# Reading a nanobody interface on an endonuclease

The target is an endonuclease, or possibly one domain of it, and the binder is a 118-residue nanobody.

Target sequence: MGNSFQIMIPNYYTPDNLGYEADMFCIRKSRYTVEVEVKISISDMKADFRKAHTIYPKTAEEAEKYWRRVDGERIPYPVKMKHDCLKAGELIANRFYFLVPWTIADRAREILPDYAGLYVYNQRGLVHEEKMGPMLHKRKLDPKYDQGIMANLNARYLNLWGRP

Starting nanobody: EVQLVESGGGLVQAGGSLRLSCAASGSTSSMRVMRWYRQAPGKQRELVASIDPNGNTGYVDSVKGRFTISRDNAENTLYLQMNSLKPEDTAVYYCWDVDPLRGGKEYWGQGTQVTVSS

In silico complex, binder last:
């Protein structure tokens, strides 16, 4: 799994890029990207299909309608179902995978949607691909996200080691 | 396309041993994870053992220490050595393979019957 990726980012979250936290966000040298969601039970896997993706405004003008208080009220950001967005190719990941232990792989395959791939790991932690995730869209990762990725990685480093 | 053919099943007394074989033919170049499943009468098919391309093995608790999965890459054959057999091991045993590049298509053998008499 990791041999083909240039960068693997655990717990990836960037409001202007992805409106939920991904367990792993993986970037190839080609700048094609893969989201991997680690699920250790079928109920966890089913719960992923109920996740929401928050739609953050792209411009300052658009953002004003959600922060403006009209008569004392603020309009919440819109949400869409994550998996509707994945299926439609609207999210940044070009391919989407579930990663499950081998002991539940049969049951995972029964509920695996056609637009998702499947990674399976054994008790030694070795990962094998049992279904290649189809290409959801062909847009490569825009370099404008690189600074946010570096900030995310730096914040995780500081949290691990603490600050003096 | 992959074809899987099991053999080696039969009738054996409790405490005995059997060795199952699964000959694989066809295009298997990208799929090296193979498994044994079994299905007892009136029950759902269940996982027994798995082996990955590097030879790492896994077993369900009910067969650990009694069953050994192995493969011969030169002969493209999967084995299941079953020792200390119990009547509860009575089932049709199936070989399984999967092609990740063809939408995760699964390949199943026809099965071989194992019957363990008490």
């Amino acid at each position: 799994m990791g041999n083909s990726f240039q960068i693997m980012i655990p717990n990836y979250y960037t409001p202007d890029n992805l409106g939920y936290e991904a367990d792993m966000f993986c970037i190839r040298k080609s700048r094609y990207t893969v989201e991997v969601e680690v699920k250790i039970s079928i109920s966890d896997m089913k719960a992923d299909f109920r996740k929401a993706h928050t739609i953050y405004p792209k411009t300052a003008e658009e953002a004003e309608k959600y922060w403006r208080r009209v008569d004392g009220e603020r309009i919440p950001y819109p949400v869409k179902m994550k998996h509707d967005c994945l299926k439609a190719g609207e999210l940044i990941a070009n391919r989407f995978y579930f990663l499950v232990p081998w002991t539940i792989a049969d049951r995972a395959r029964e509920i695996l949607p056609d637009y998702a791939g499947l990674y399976v790991y054994n008790q030694r932690g070795l990962v094998h691909e049992e279904k290649m995730g189809p290409m959801l869209h062909k847009r490569k990762l825009d370099p404008k996200y690189d600074q946010g990725i570096m900030a995310n990685l730096n914040a995780r480093y500081l949290n691990l080691w603490g600050r003096p | 396309e992959v074809q899987l053919v099991e053999s080696g099943g039969g009738l054996v007394q409790a405490g005995g041993s059997l060795r199952l074989s699964c000959a694989a033919s066809g295009s298997t170049s990208s799929m090296r994870v193979m498994r044994w499943y079994r299905q007892a009468p009136g029950k759902q098919r269940e996982l027994v053992a798995s082996i990955d391309p590097n030879g790492n093995t896994g077993y369900v608790d009910s067969v650990k220490g009694r069953f050994t999965i192995s493969r011969d890459n030169a002969e493209n054959t999967l084995y299941l050595q079953m020792n200390s057999l119990k009547p509860e091991d009575t089932a049709v045993y199936y070989c399984w393979d999967v092609d990740p590049l063809r939408g995760g298509k699964e390949y199943w053998g026809q099965g071989t019957q194992v019957t363990v008499s008490s």

The site spans a helix bearing the target's Asp106 and Arg109, a strand running through His128 and Glu130, and loops holding Trp102, Arg124 and Met132. Residues are numbered sequentially along each chain, not by an antibody scheme.

Every structure here, and every gain, loss or lack of change, is computed rather than measured. Each mutant is built from and compared with the running best, initially the starting nanobody.

## 1. Mutant G58I

Problem: The binder's Gly58, in CDR2, only grazes the target's Trp102 and Gln123. What does G58I do?

Solution: It is predicted to destabilize the complex greatly and is dropped. No reliable binding arrangement emerges, so new contacts cannot be assigned. A branched, nonpolar side chain may fit poorly at this partly polar spot.

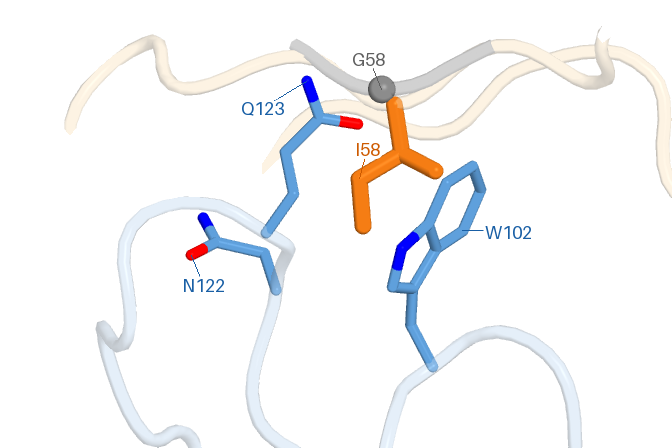
G58I is overlaid on the earlier design's pose near the target's Trp102, Asn122 and Gln123, with the old side chain gray, the new one orange and target residues blue. The close-ups each come from a single predicted structure, whose polar contacts are dashed; the text counts only contacts that most of the models share.

## 2. Mutant G58D

Problem: The same glycine lies lightly against the target's Trp102 and Gln123. How does G58D fare?

Solution: This replacement is predicted to stabilize the complex and joins the running best. Asp58 rests against the target's Trp102, Asn122 and Gln123 and hydrogen-bonds to the Gln123 backbone. The backbone of the binder's Thr57 also gains a hydrogen bond to the target's Arg124. A short, acidic side chain probably suits a loop offering hydrogen-bond donors and a positive charge.

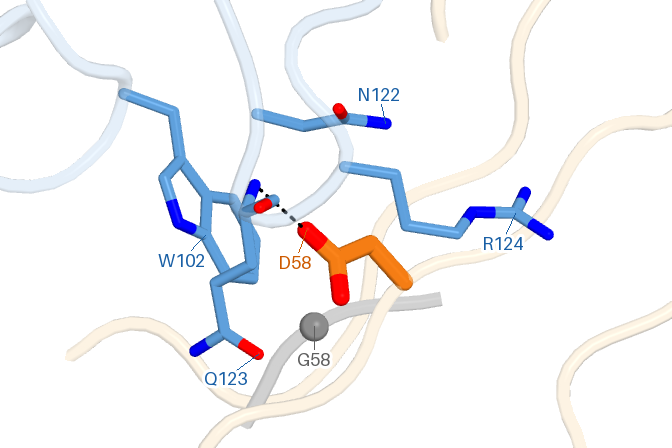
G58D is shown with the target's Trp102, Asn122, Gln123 and Arg124.

## 3. Mutant D58H

Problem: The binder's Asp58 contacts the target's Trp102, Asn122 and Gln123, bonding to the last one's backbone. What follows from D58H?

Solution: Strong destabilization is predicted, and Asp58 stays. The mutant cannot be placed on the target with confidence. Histidine is larger and lacks the negative charge; together with isoleucine, it suggests that this position dislikes bulk.

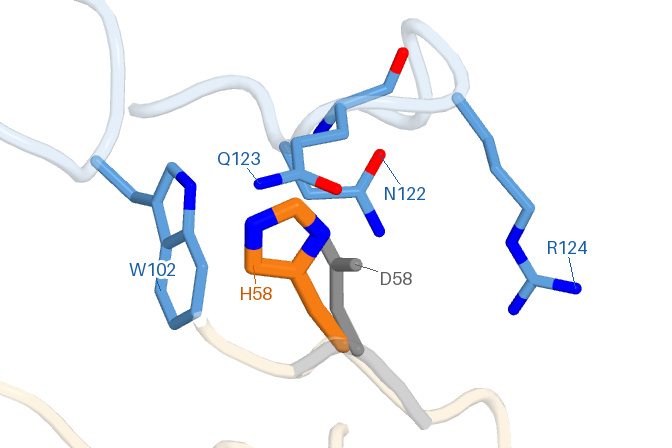
D58H is overlaid on the earlier design's pose beside the target's Trp102, Asn122, Gln123 and Arg124.

## 4. Mutant Y59E

Problem: Next along CDR2, the binder's Tyr59 brushes the target's Trp102 and Gln123. What is the effect of Y59E?

Solution: Predicted stability is about the same, so Tyr59 remains. Glu59 is just as peripheral. The binder's Lys64 gains a hydrogen bond to the target's Gln123 while the Thr57 backbone loses its bond to the target's Arg124, changes that may cancel.

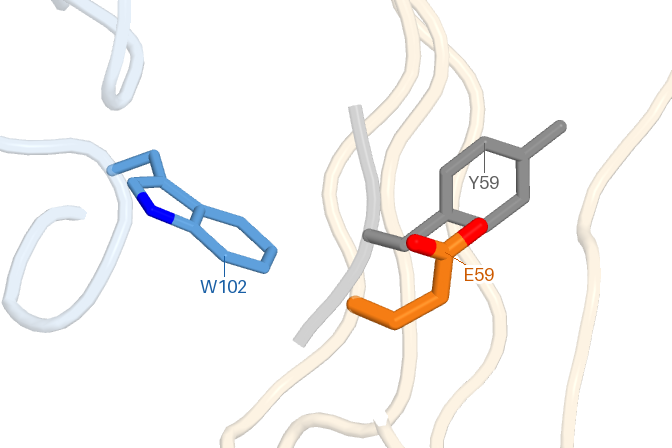
Y59E is shown near the target's Trp102.

## 5. Mutant L101Y

Problem: In CDR3, the binder's Leu101 leans on the target's Met132. How does the complex respond to L101Y?

Solution: The mutant is predicted to stabilize the complex and becomes the running best. Tyr101 also lies against Met132. Aromatic rings often pair well with methionine, but the contact partner is unchanged and does not by itself explain the gain.

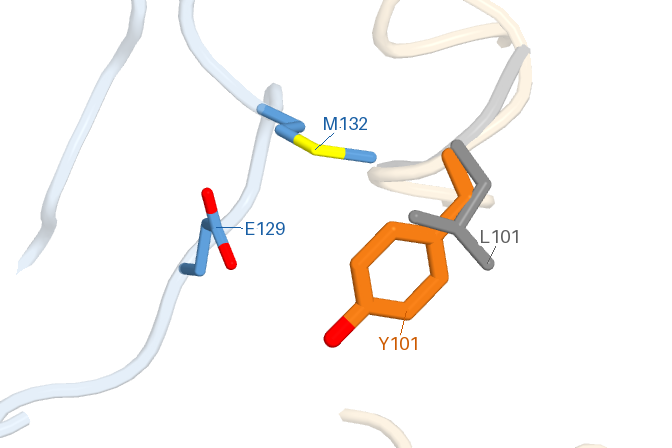
L101Y is shown with the target's Glu129 and Met132.

## 6. Mutant M31E/T57A

Problem: The binder's Met31, in CDR1, has no lasting target contact, and its Thr57 now only skims the target's Arg124. What does M31E/T57A do?

Solution: Together the replacements are predicted to stabilize the complex, and both are kept. Glu31 makes no steady contact either, while the Ala57 backbone hydrogen-bonds to Arg124. A smaller side chain might help the backbone settle, but threonine has made this bond before, and neither replacement can be credited alone.

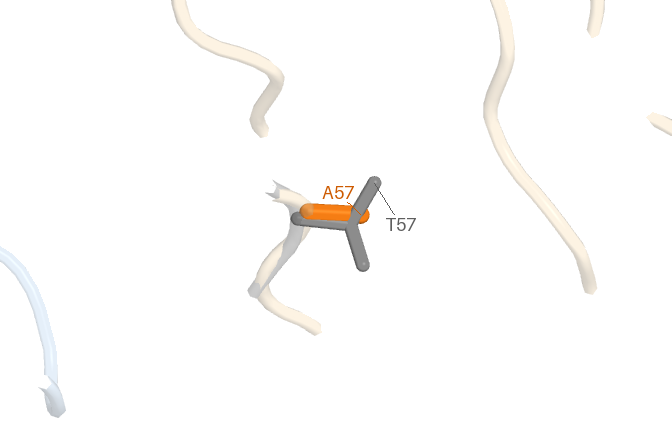
T57A is shown with no target residue close enough to draw.

## 7. Mutant G104K

Problem: The binder's Gly104, in CDR3, sits at the fringe of the target's Glu130 and Lys131. What happens with G104K?

Solution: A large loss of stability is predicted, so glycine stays. Lys104 hydrogen-bonds to the backbone of the target's Arg109 and Leu112 and presses against Lys131, but the binder's Tyr37 loses its hydrogen bond to the target's Asp106. The loop may need glycine's size or flexibility, and added positive charge near Arg109 and Lys131 could also cost something.

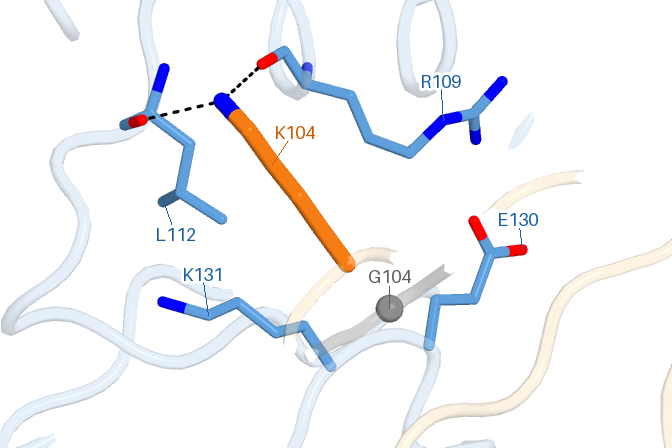
G104K is shown among the target's Arg109, Leu112, Glu130 and Lys131.

## 8. Mutant V33Q

Problem: The binder's Val33, in CDR1, rests on the target's His128. What does V33Q change?

Solution: It is predicted to destabilize the complex and is set aside. Gln33 still touches His128 but adds no hydrogen bond to the target. Compact, nonpolar valine plausibly fits the ring better than a flexible, polar side chain.

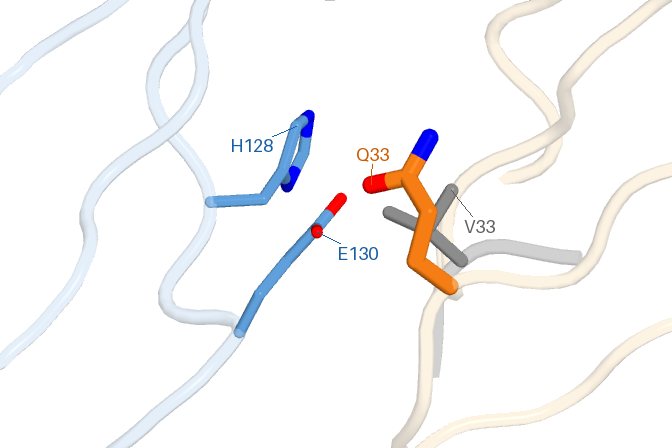
V33Q is shown with the target's His128 and Glu130.

## 9. Mutant Y101A

Problem: The binder's Tyr101 lies against the target's Met132. What comes of Y101A?

Solution: The prediction is essentially neutral, and the running best keeps tyrosine. Ala101 hardly reaches Met132, so this side-chain contact appears dispensable. That argues against aromatic packing as the reason for the earlier gain.

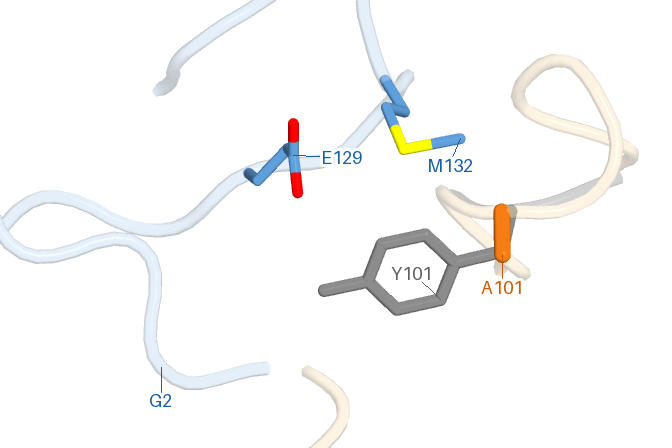
Y101A is shown with the target's Gly2, Glu129 and Met132.

## 10. Mutant G103W/G104W

Problem: The binder's Gly103 grazes the target's Lys131, and its Gly104 grazes Glu130 and Lys131. How does G103W/G104W fare?

Solution: The pair is predicted to destabilize the complex severely, and both glycines stay. No dependable bound structure results. Two large rings could crowd the target or reshape CDR3, although their separate effects are unknown.

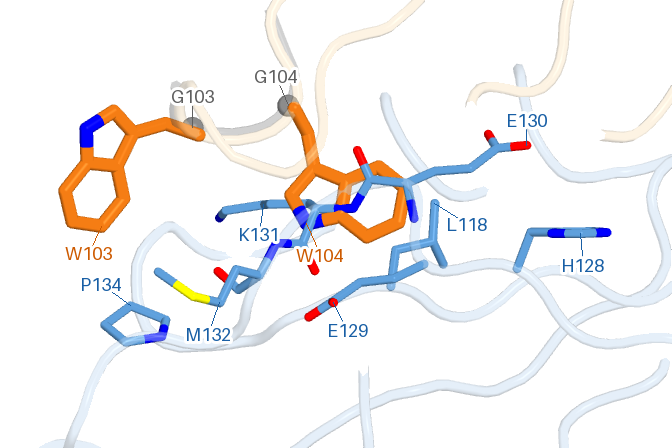
G103W/G104W is overlaid on the earlier design's pose near target residues including Glu129, Glu130, Lys131 and Met132.

## 11. Mutant N56V

Problem: The binder's Asn56, in CDR2, sits against the target's Arg124. What is the effect of N56V?

Solution: Little changes in predicted stability, and Asn56 is retained. Val56 touches the target's Arg124 and Leu126. However, Arg124 loses both its hydrogen bond to the binder's Ala57 backbone and a salt bridge that Asp58 makes in the running best. Extra nonpolar contact may offset those losses.

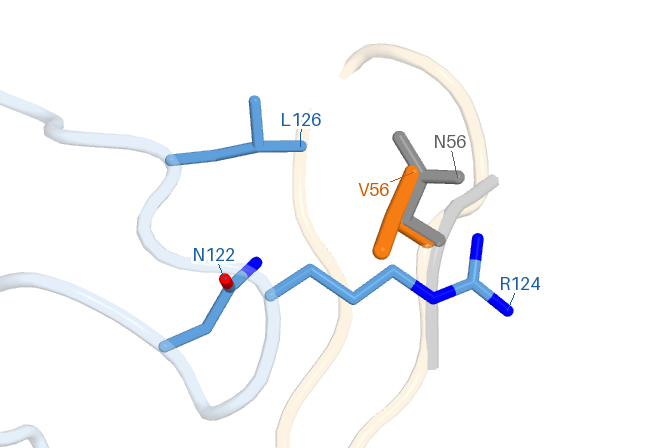
N56V is shown with the target's Asn122, Arg124 and Leu126.

## 12. Mutant Y59L/V98Y

Problem: The binder's Tyr59 brushes the target's Trp102 and Gln123, while its Val98, in CDR3, nestles against Glu130. What does Y59L/V98Y do?

Solution: Predicted stability falls sharply, and neither replacement is kept. The mutant's placement is too uncertain to read contacts from. Since position 59 tolerates glutamate, crowding by Tyr98 is the likelier cause, but no mutant isolates it.

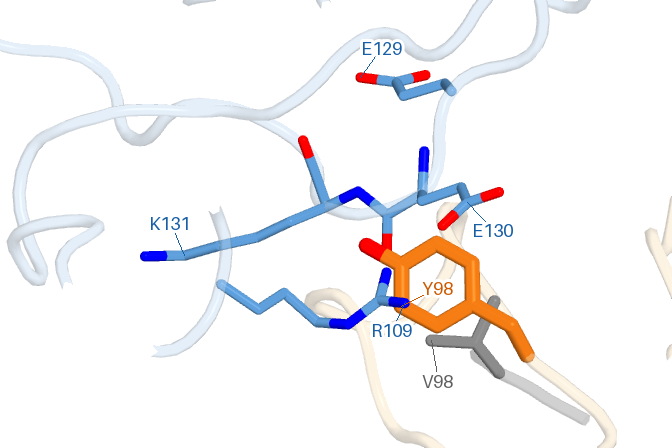
V98Y is overlaid on the earlier design's pose beside the target's Arg109, Glu129, Glu130 and Lys131.

## 13. Mutant E106R

Problem: The binder's Glu106, in CDR3, forms a salt bridge with the target's Arg109 but also lies near the target's like-charged Asp106. What follows from E106R?

Solution: The charge reversal is predicted to destabilize the complex, so glutamate stays. Arg106 bridges to the target's Asp106 and now faces the like charge of Arg109. Elsewhere, the binder's Trp96 gains contact with the target's Glu130, its Gly104 backbone bonds to Arg109, and its Arg35 is no longer close to Arg109. These apparent benefits fall short, suggesting that pairing with Arg109 matters more.

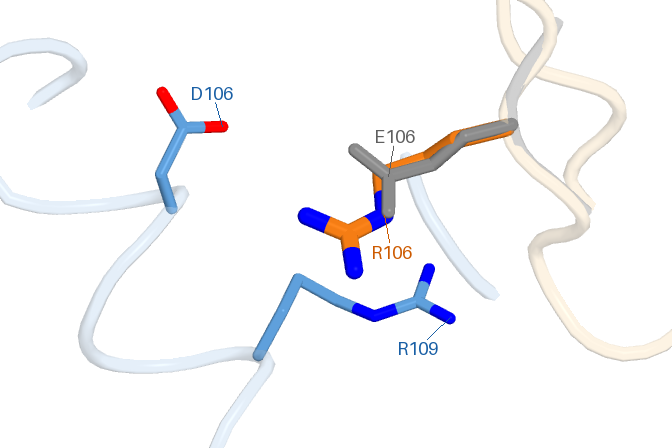
E106R is shown with the target's Asp106 and Arg109.

## 14. Mutant Y101S

Problem: The binder's Tyr101 still contacts the target's Met132. How does Y101S compare?

Solution: The complex is predicted to be about as stable as before, and tyrosine remains. Like alanine, Ser101 makes only glancing contact with Met132. The position seems permissive, and the contacts leave leucine's poorer showing unexplained.

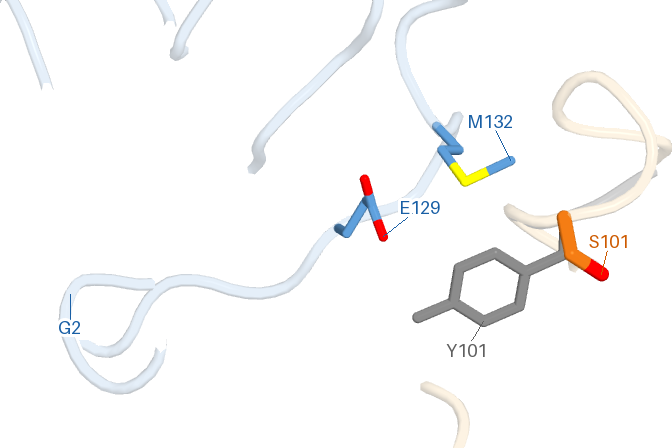
Y101S is shown with the target's Gly2, Glu129 and Met132.

## 15. Mutant S50W/P100T

Problem: The binder's Ser50, in CDR2, touches the target's Trp102. Its Pro100, in CDR3, lies along the target's Glu129, Glu130 and Lys131 and shares a backbone hydrogen bond with Met132. What does S50W/P100T do?

Solution: This mutant is predicted to destabilize the complex greatly and is discarded. It yields no trustworthy bound arrangement. Trp50 might collide with Trp102, or losing proline might loosen CDR3; either or both could be responsible.

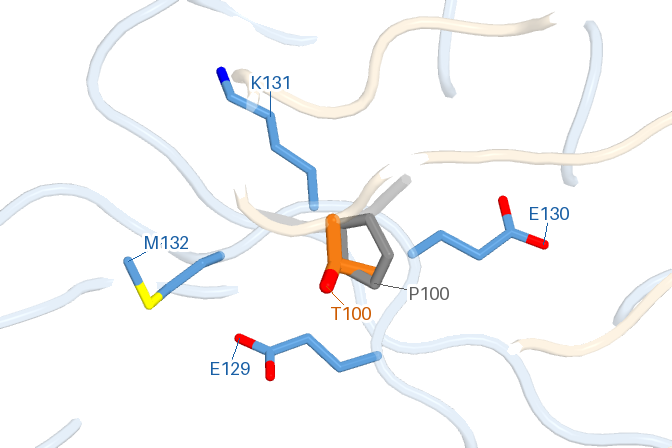
P100T is overlaid on the earlier design's pose alongside the target's Glu129, Glu130, Lys131 and Met132.

## What this target favors

The overall best design carries M31E/T57A/G58D/L101Y. It is predicted to form a much more stable complex than the starting nanobody, with moderate confidence in the modelled interface.

Final nanobody: EVQLVESGGGLVQAGGSLRLSCAASGSTSSERVMRWYRQAPGKQRELVASIDPNGNADYVDSVKGRFTISRDNAENTLYLQMNSLKPEDTAVYYCWDVDPYRGGKEYWGQGTQVTVSS

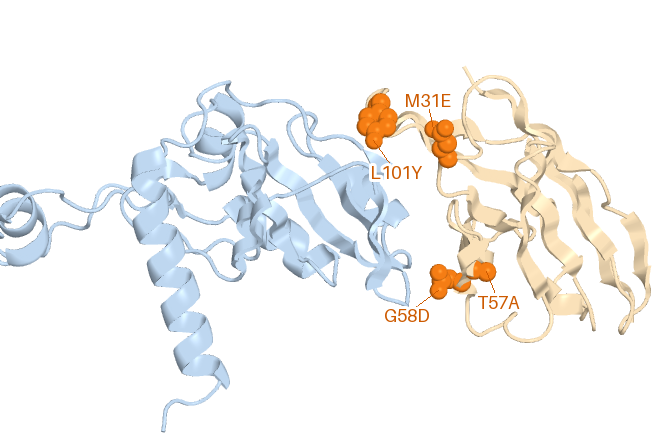
The whole final complex shows the target in pale blue and the binder in pale orange, with side chains that differ from the start as orange spheres.

In CDR2, the predictions favor a short, acidic residue at binder position 58, against the target's Trp102 and paired with Arg124. Ala57 adds a backbone bond to Arg124, though it is tested only alongside Glu31. The predictions also favor compact, nonpolar Val33 on the target's His128 and acidic Glu106 opposite its Arg109.

Other binder residues support the modelled interface without being tested singly. Leu47 and Ser50 meet the target's Trp102, Asp52 and Pro53 meet His128, Tyr37 bonds to Asp106, and Trp96 rests on Arg109. Arg35 and Val98 engage the target's Glu130, while Pro100 holds CDR3 along the strand leading to Met132.

Binder positions 56, 59 and 101 allow some variety, although tyrosine is preferred to leucine at 101. The predictions disfavor bulk at 58, glutamine at 33, and positive charge at 104 or 106. They also advise caution with large aromatics at 50, 98, 103 and 104 and with removing Pro100, though that evidence comes only from paired replacements.